Mutating a minibinder against FabG

The target is the bacterial 3-oxoacyl-[acyl-carrier-protein] reductase FabG.

Target sequence: MPYLQNQVAIVTGASRGIGREITHQLMARGIFVCAGVRDPSIERRAVERHRATDLYREINLDVTQLDSVHKAVQDVLSVFGRIDILVNNAGVSDGENDALRLDLEVFKEVMDVNLLGAWRLSEAVIPAMTINNYGRIVNMSSTLGSLHHMNRATEPVYRISKAAINALTRVFAARLSDTGILVNAASPGWVRTDLGGPNAPRSVQQGADTPVWLATLPEGGPSGGLFYDRAPLEW

Starting binder: LSGMKFSEYIEREYQTLKTALYVQRERNIAEVLAQKGKLSKKEIEAIIKDFKKEFKRKIKFLEDTRERQKAEAAK

Computed backbone of the complex, before any changes:
Amino acid sequence: MPYLQNQVAIVTGASRGIGREITHQLMARGIFVCAGVRDPSIERRAVERHRATDLYREINLDVTQLDSVHKAVQDVLSVFGRIDILVNNAGVSDGENDALRLDLEVFKEVMDVNLLGAWRLSEAVIPAMTINNYGRIVNMSSTLGSLHHMNRATEPVYRISKAAINALTRVFAARLSDTGILVNAASPGWVRTDLGGPNAPRSVQQGADTPVWLATLPEGGPSGGLFYDRAPLEW
Amino acid sequence: LSGMKFSEYIEREYQTLKTALYVQRERNIAEVLAQKGKLSKKEIEAIIKDFKKEFKRKIKFLEDTRERQKAEAAK
């Protein structure tokens, strides 16, 4: 009986790119999506592209601010009484940086969004998931953060942040192994977004497919894995 | 922590989850009542009884968690 009410998802970084497409695909599955955004004026434009539905709600969410995280989670719970899915999609890149000349402020900024943002959100939603013994946490990672495939020095802080997200995924999956909460990481591949650029080979639809699959896994699905195109990717 | 005492954090989390459980129960009941044309009165009553039983179990778990955390914080 736990799913007579629509499932409820939080998607971070949901105003554009892959996050917006993940939101759309979850809504198409009858999931109510709370789209986490930092700027209401940008949200207004994104909302105007969706048909008006009962399955969508914007929430003001800055993953770097703990009070924002707590307020957003409290607001979702006060309206819906549940959180079933968390997609940690908010992310930034350090762009062109030299691994041998670390910019510490850039490092702090990238790690605060990409790693600690996911950590703050995950910690905030897990108590509600635990009470219902159900959850799907999907951490957006990257093939660039796969140690197995890491043979370039470009975007060194971004790569390290995504390797750290892979580790966080494993730690949370192990800690929650006796629960109905599944925690996985997804690489969307190189996708045509503001981050990926116009020459990237993959559409946002392709980039969203694996995260949405992980977010909608049945009981007994995988946990503690990294996935690309719905298949395991080497760490 | 955001300058909040741990005891205040425990109570804030408790109140948030308690509210969530009440909201969850009320929304589940509303959804099953919307099935009047698809479910019999007896079937609806049985489902609502199960929701209330599950609610009581979850409230108990939440109260036990709160008391355990308070006892640990007092050490």

Nothing here comes from an experiment: the structures and all effects on binding are a model's predictions.

1. What does K58D, a charge reversal in the binder's second helix, do? It brings a large predicted loss, so the starting binder remains the template, the design each new variant is built on and compared with. Lys58 lies against the target's Ile131 and hydrogen-bonds to its Asn132, whereas the variant cannot be placed with confidence. Aspartate probably lacks both the reach and the hydrogen-bond donor that this spot calls for.

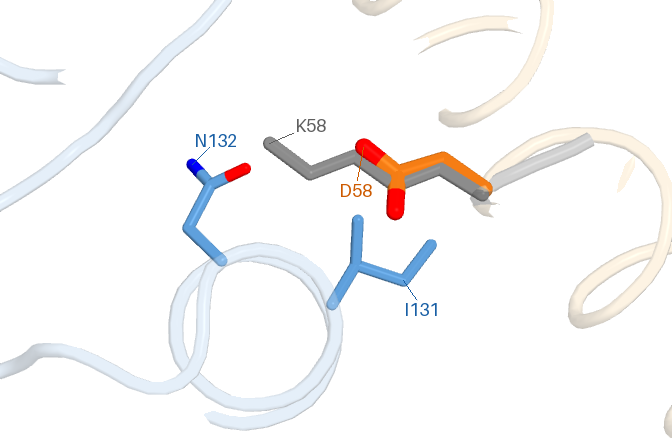
K58D overlaid on the template's pose near FabG's Ile131 and Asn132, with the old side chain gray, the new one orange and target residues blue. Each close-up shows one of several predicted models, with close polar atoms joined by dashes; a bond that most other predictions lack is treated as absent in the text.

2. How do L17Y and V23M fare together in the first helix? The pair scores far below the template and is dropped. Binder Leu17 rests on the target's Pro127, Ala128 and Ile131, and binder Val23 on the target's Phe80 and Gly81. With both enlarged, no reliable pose emerges. Crowding is a plausible cause, though either mutation could be responsible.

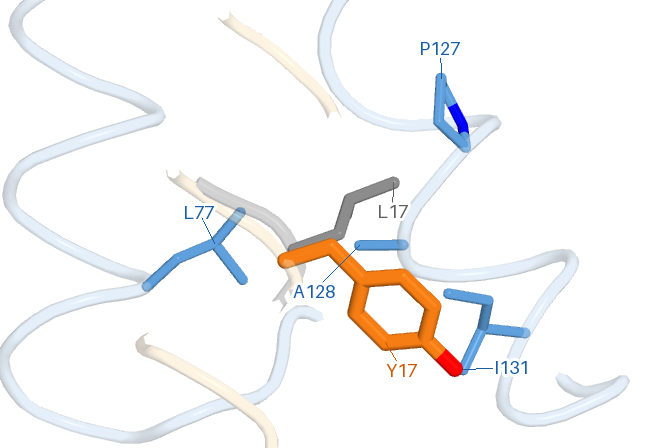
L17Y overlaid on the template's pose, with FabG's Leu77, Pro127, Ala128 and Ile131.

3. What about E31A, further along the first helix? Predicted affinity increases sharply, and this variant becomes the template. Glu31 leans on the target's Leu4, while alanine only grazes the loop from Tyr3 to Gln5. The new contacts come from its neighbours: binder Arg27 hydrogen-bonds to target Gln5, and binder Val32 and Gln35 meet target Tyr3. Removing a long, charged side chain from beside a leucine may let the helix settle against this loop.

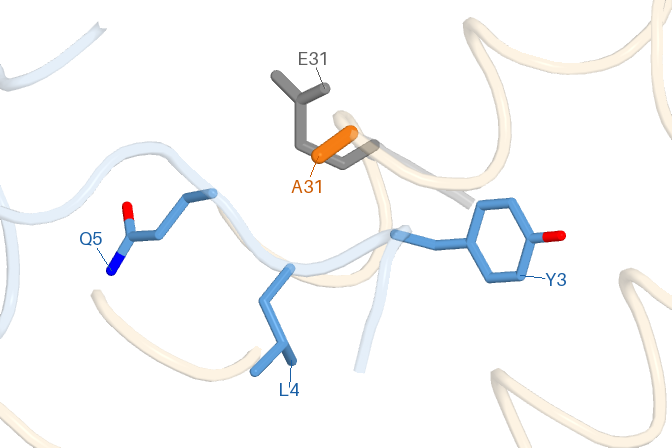
E31A beside FabG's Tyr3, Leu4 and Gln5.

4. How does the second helix respond to L62D? The mutation is predicted to diminish binding greatly and is discarded. Leu62 only brushes the target's Ile131 in the template, yet aspartate leaves the binder without a dependable pose. Even a light contact may be a costly place for a charge when the partner is hydrophobic, and aspartate also tends to weaken helices.

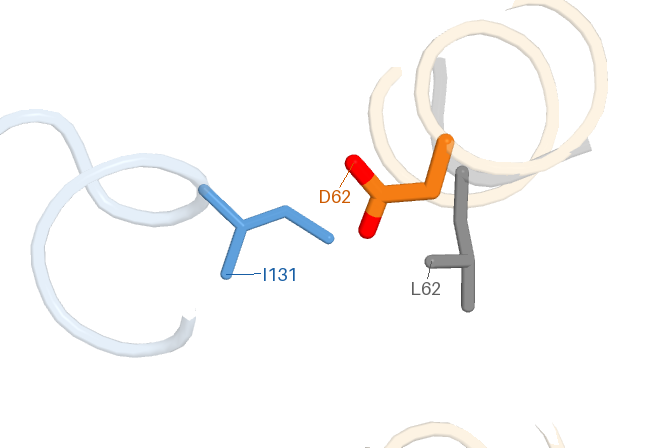
L62D overlaid on the template's pose, next to FabG's Ile131.

5. Does T65I, one turn further on, make a difference? It is inferior by the score, so threonine stays. Neither residue keeps a steady contact with FabG. Elsewhere, binder Ala31 closes onto target Leu4, while binder Val32 forms a backbone hydrogen bond with target Tyr3 and binder Phe51 touches the same tyrosine. These added contacts do not explain the lower score.

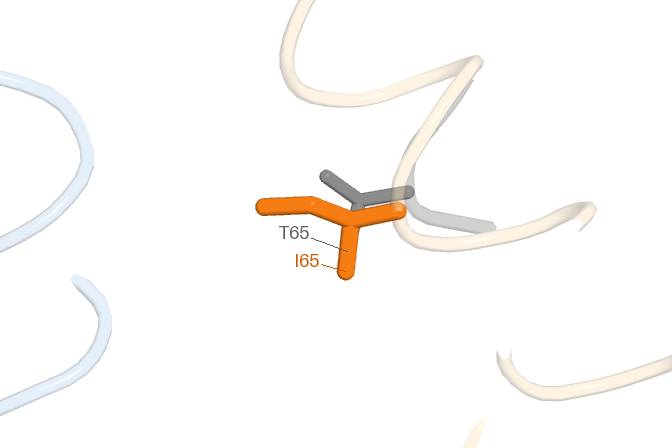
T65I, with no target residue near enough to draw.

6. What happens when L21F in the first helix is paired with F61L in the second? Predicted affinity decreases steeply, and neither is kept. The binder's Leu21 and Phe61 both press on the target's Ile131, one from each helix, and the model cannot place the swapped version with confidence. The overall composition is unchanged, which suggests that shape at each position matters as well as hydrophobicity.

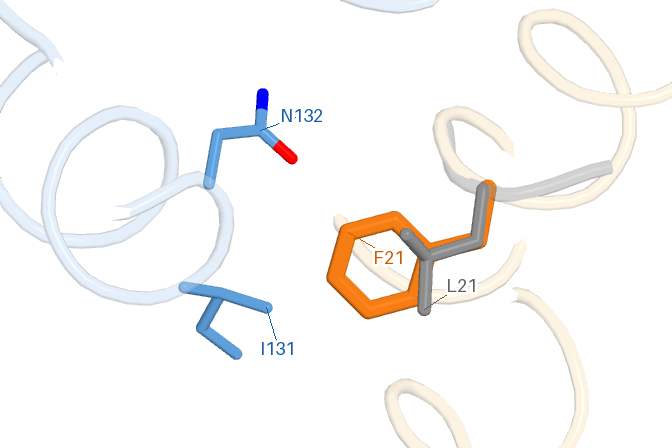
L21F with FabG's Ile131 and Asn132.

7. What does a small, neutral side chain do in K58S? It gives a large predicted loss, and the template stands. Binder Lys58 lies along the target's Ile131 and Asn132 and hydrogen-bonds to the latter, while the serine variant has no trustworthy pose. Serine can form hydrogen bonds, but is probably too short to make this one or to cover the isoleucine.

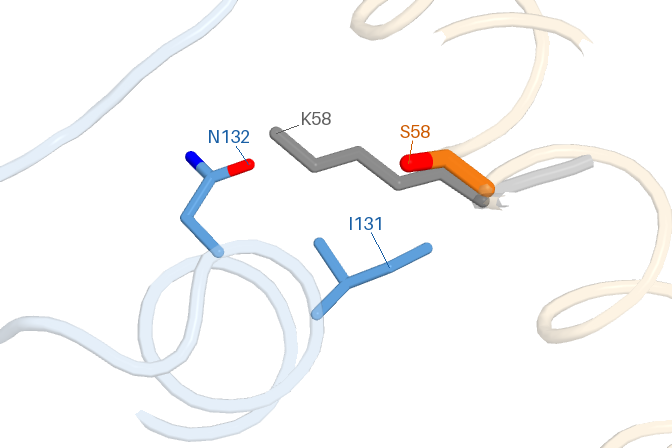
K58S overlaid on the template's pose, beside FabG's Ile131 and Asn132.

8. How does L21F behave on its own? It scores far below the template and is set aside. The contact between binder Leu21 and target Ile131 gives way to an uncertain placement, perhaps because a rigid ring cannot fit the leucine's space. This mutation is enough to produce a drop like that of variant 6, which leaves the effect of F61L unknown.

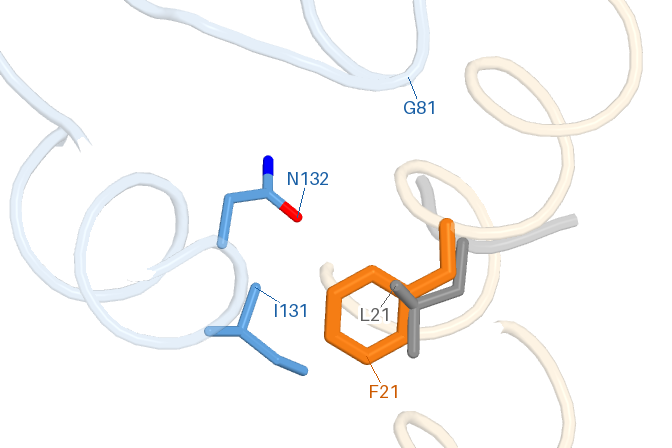
L21F overlaid on the template's pose, with FabG's Gly81, Ile131 and Asn132.

9. And an aromatic ring in place of the lysine, K58Y? Predicted affinity decreases greatly, so Lys58 is retained. Where lysine engages the target's Ile131 and Asn132, tyrosine yields no convincing complex. It has length and a donor group, but its broad, stiff ring presumably cannot follow the path of a slim, flexible chain.

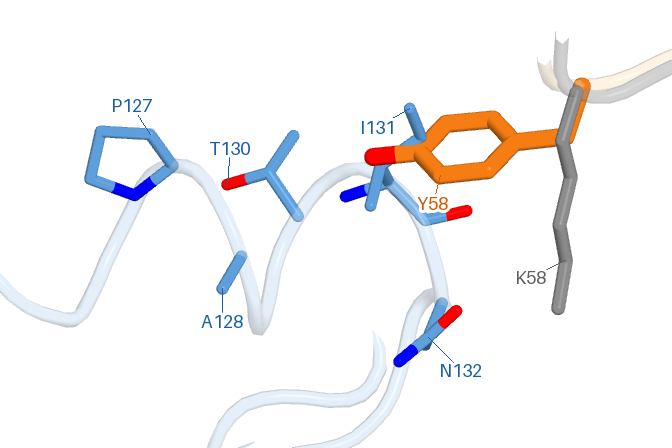
K58Y overlaid on the template's pose, among FabG's Pro127, Ala128, Thr130, Ile131 and Asn132.

10. What comes of combining V23S and R27L in the first helix? The variant is far inferior by the score and goes no further. Binder Val23 covers the target's Ser78, Phe80 and Gly81, while binder Arg27 lies on the target's Phe80 and Gln5 and hydrogen-bonds to that glutamine. Serine offers less nonpolar surface, and a leucine side chain cannot make the bond. Either change could be why the model finds no firm pose.

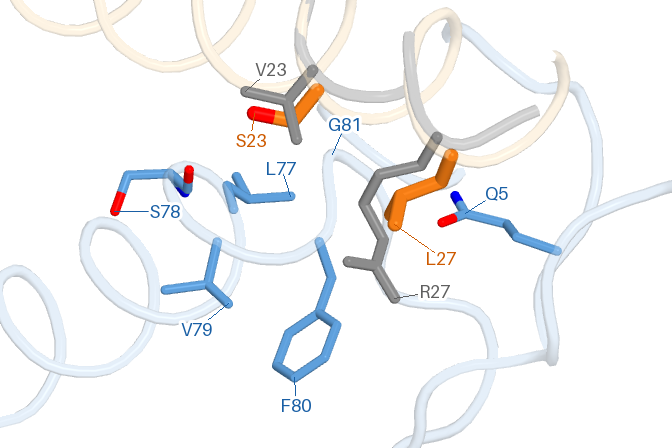
V23S and R27L overlaid on the template's pose, with FabG's Gln5 and Leu77 through Gly81.

11. Where do F6E and T16V, both in the first helix, take the design? They bring a predicted gain, and both join the template. Binder position 6 has no steady target contact before or after. Binder Thr16 touches and hydrogen-bonds to the target's Gln74, and the similarly shaped valine keeps the contact without the bond. That bond therefore looks dispensable, but neither mutation can be credited separately.

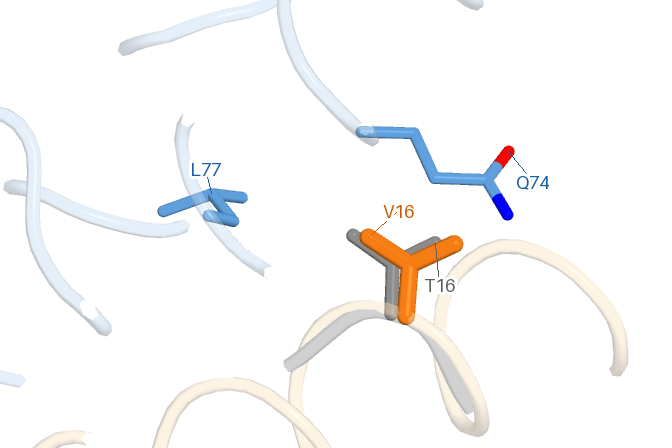
T16V beside FabG's Gln74 and Leu77.

12. What is the effect of F51V in the second helix? It is predicted to boost binding and is carried forward. Phe51 sits against the target's Leu4, which valine hardly reaches. Binder Asn28 now meets that leucine and hydrogen-bonds to the backbone of target Gln5, and binder Arg27 settles against the glutamine, although binder Ile47 loses touch with target Tyr3. Removing the ring may give this target loop room to approach the first helix.

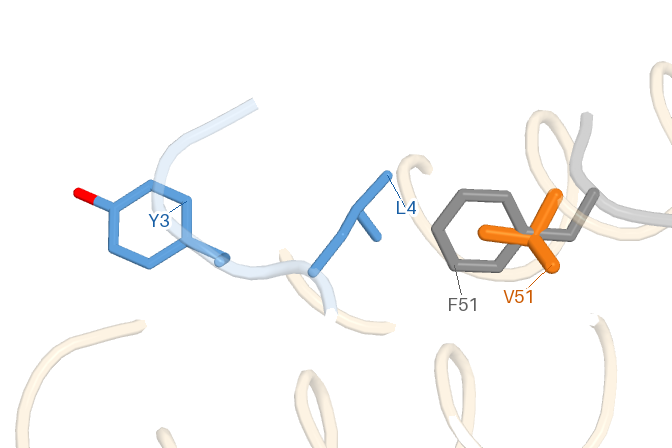
F51V with FabG's Tyr3 and Leu4.

13. How does K58M, with a side chain of similar shape, compare? It scores far below the template and is not adopted. The binder takes a different pose, in which Met58 still touches the target's Ile131 but loses both the contact and the hydrogen bond with Asn132. Methionine mimics lysine's flexible stem without its amino group, so the charged, hydrogen-bonding tip appears to matter.

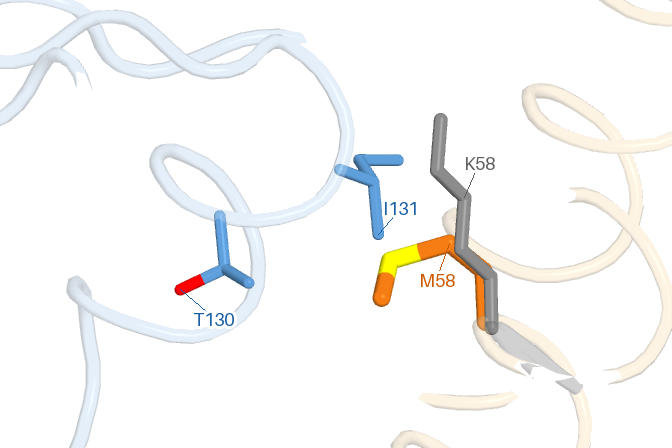
K58M near FabG's Thr130 and Ile131, with the template overlaid on the variant's pose.

14. What does the charge reversal K41D do, early in the second helix? Predicted affinity is essentially unchanged, and the template keeps its lysine. Neither side chain makes a steady contact with FabG, which probably explains why the substitution matters so much less here than at binder position 58.

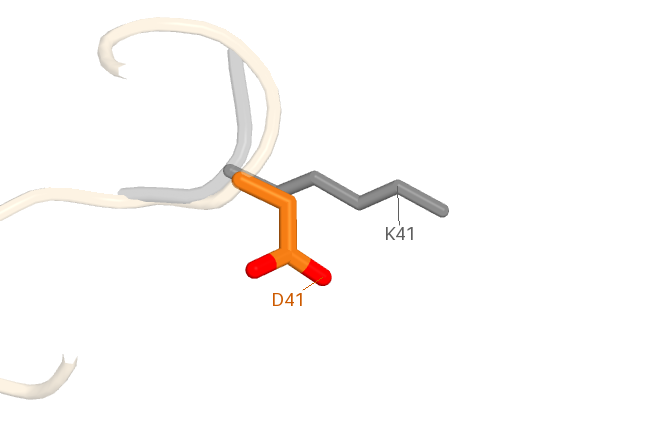
K41D, with no target residue within drawing distance.

15. What if K58Y is joined by L39M, in the loop between the binder's helices? The result is a large predicted loss, and both are dropped. In the template, Leu39 touches target Tyr3 and Lys58 holds target Ile131 and Asn132, but the variant has no reliable placement. K58Y alone does similar damage on an earlier template, so little can be concluded about L39M.

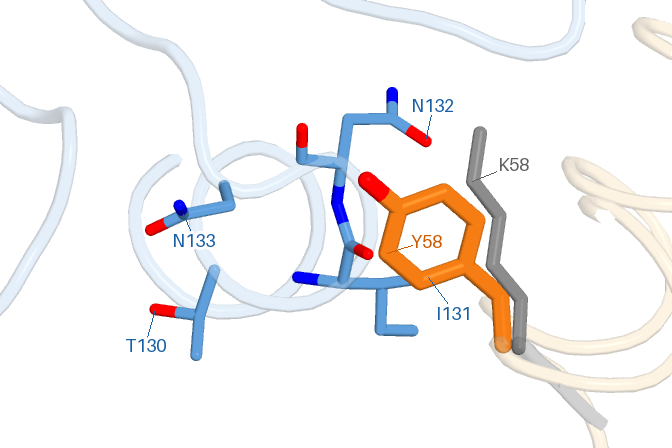
K58Y overlaid on the template's pose, with FabG's Thr130 through Asn133.

16. How does Q24R in the first helix combine with F61L in the second? The pair is predicted to diminish binding substantially, leaving the template as it is. Binder Gln24 hydrogen-bonds to both the backbone of target Gly81 and target Asn132. Arginine still touches the glycine and bonds to the asparagine, but loses the backbone bond and puts a positive charge near target Arg82. Binder Leu61 keeps phenylalanine's contact with target Ile131 but not Thr130, and binder Leu21 parts from Ile131. Repulsion and looser packing may both contribute.

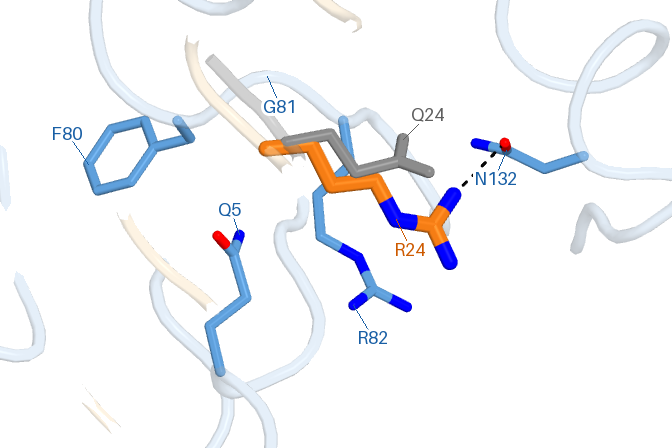
Q24R among FabG's Gln5, Phe80, Gly81, Arg82 and Asn132.

The best design overall is variant 12, carrying F6E, T16V, E31A and F51V. It scores far above the starting binder, and its interface is predicted with confidence.

Final binder: LSGMKESEYIEREYQVLKTALYVQRERNIAAVLAQKGKLSKKEIEAIIKDVKKEFKRKIKFLEDTRERQKAEAAK

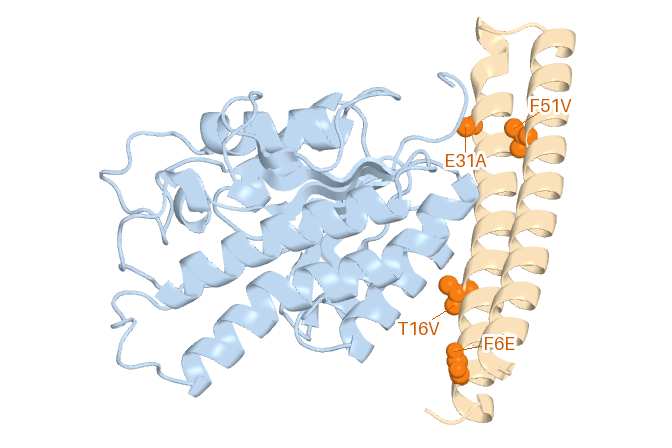
The final complex, with FabG pale blue, the binder pale orange and the side chains changed by F6E, T16V, E31A and F51V as orange spheres.

What does FabG want from this binder? The predictions favor a closely fitted hydrophobic cluster around the target's Ile131, formed by binder Leu21, Phe61 and Leu62, with binder Leu17 covering the target's nearby Pro127 and Ala128. They also favor two polar partners for the target's Asn132. One is binder Lys58, whose flexible stem and charged tip outscore aspartate, serine, tyrosine and methionine. The other is binder Gln24, which also reaches the backbone of target Gly81.

Along the first helix, the preferred model has compact nonpolar residues, Val16, Ala20 and Val23, against the target's stretch from Gln74 to Gly81, followed by Arg27 and Asn28 as hydrogen-bond partners for target Gln5. Beside the target's Tyr3 and Leu4, smaller side chains at binder positions 31 and 51 score better, apparently because they let neighbouring residues make contact.

The predictions argue most directly against replacing binder Lys58, enlarging Leu21 to phenylalanine or putting aspartate at position 62, and less strongly against isoleucine at 65. Changes at binder positions 17, 23, 24, 27 and 61 also call for caution, especially a positive charge near the target's Arg82, though that evidence comes only from paired mutations.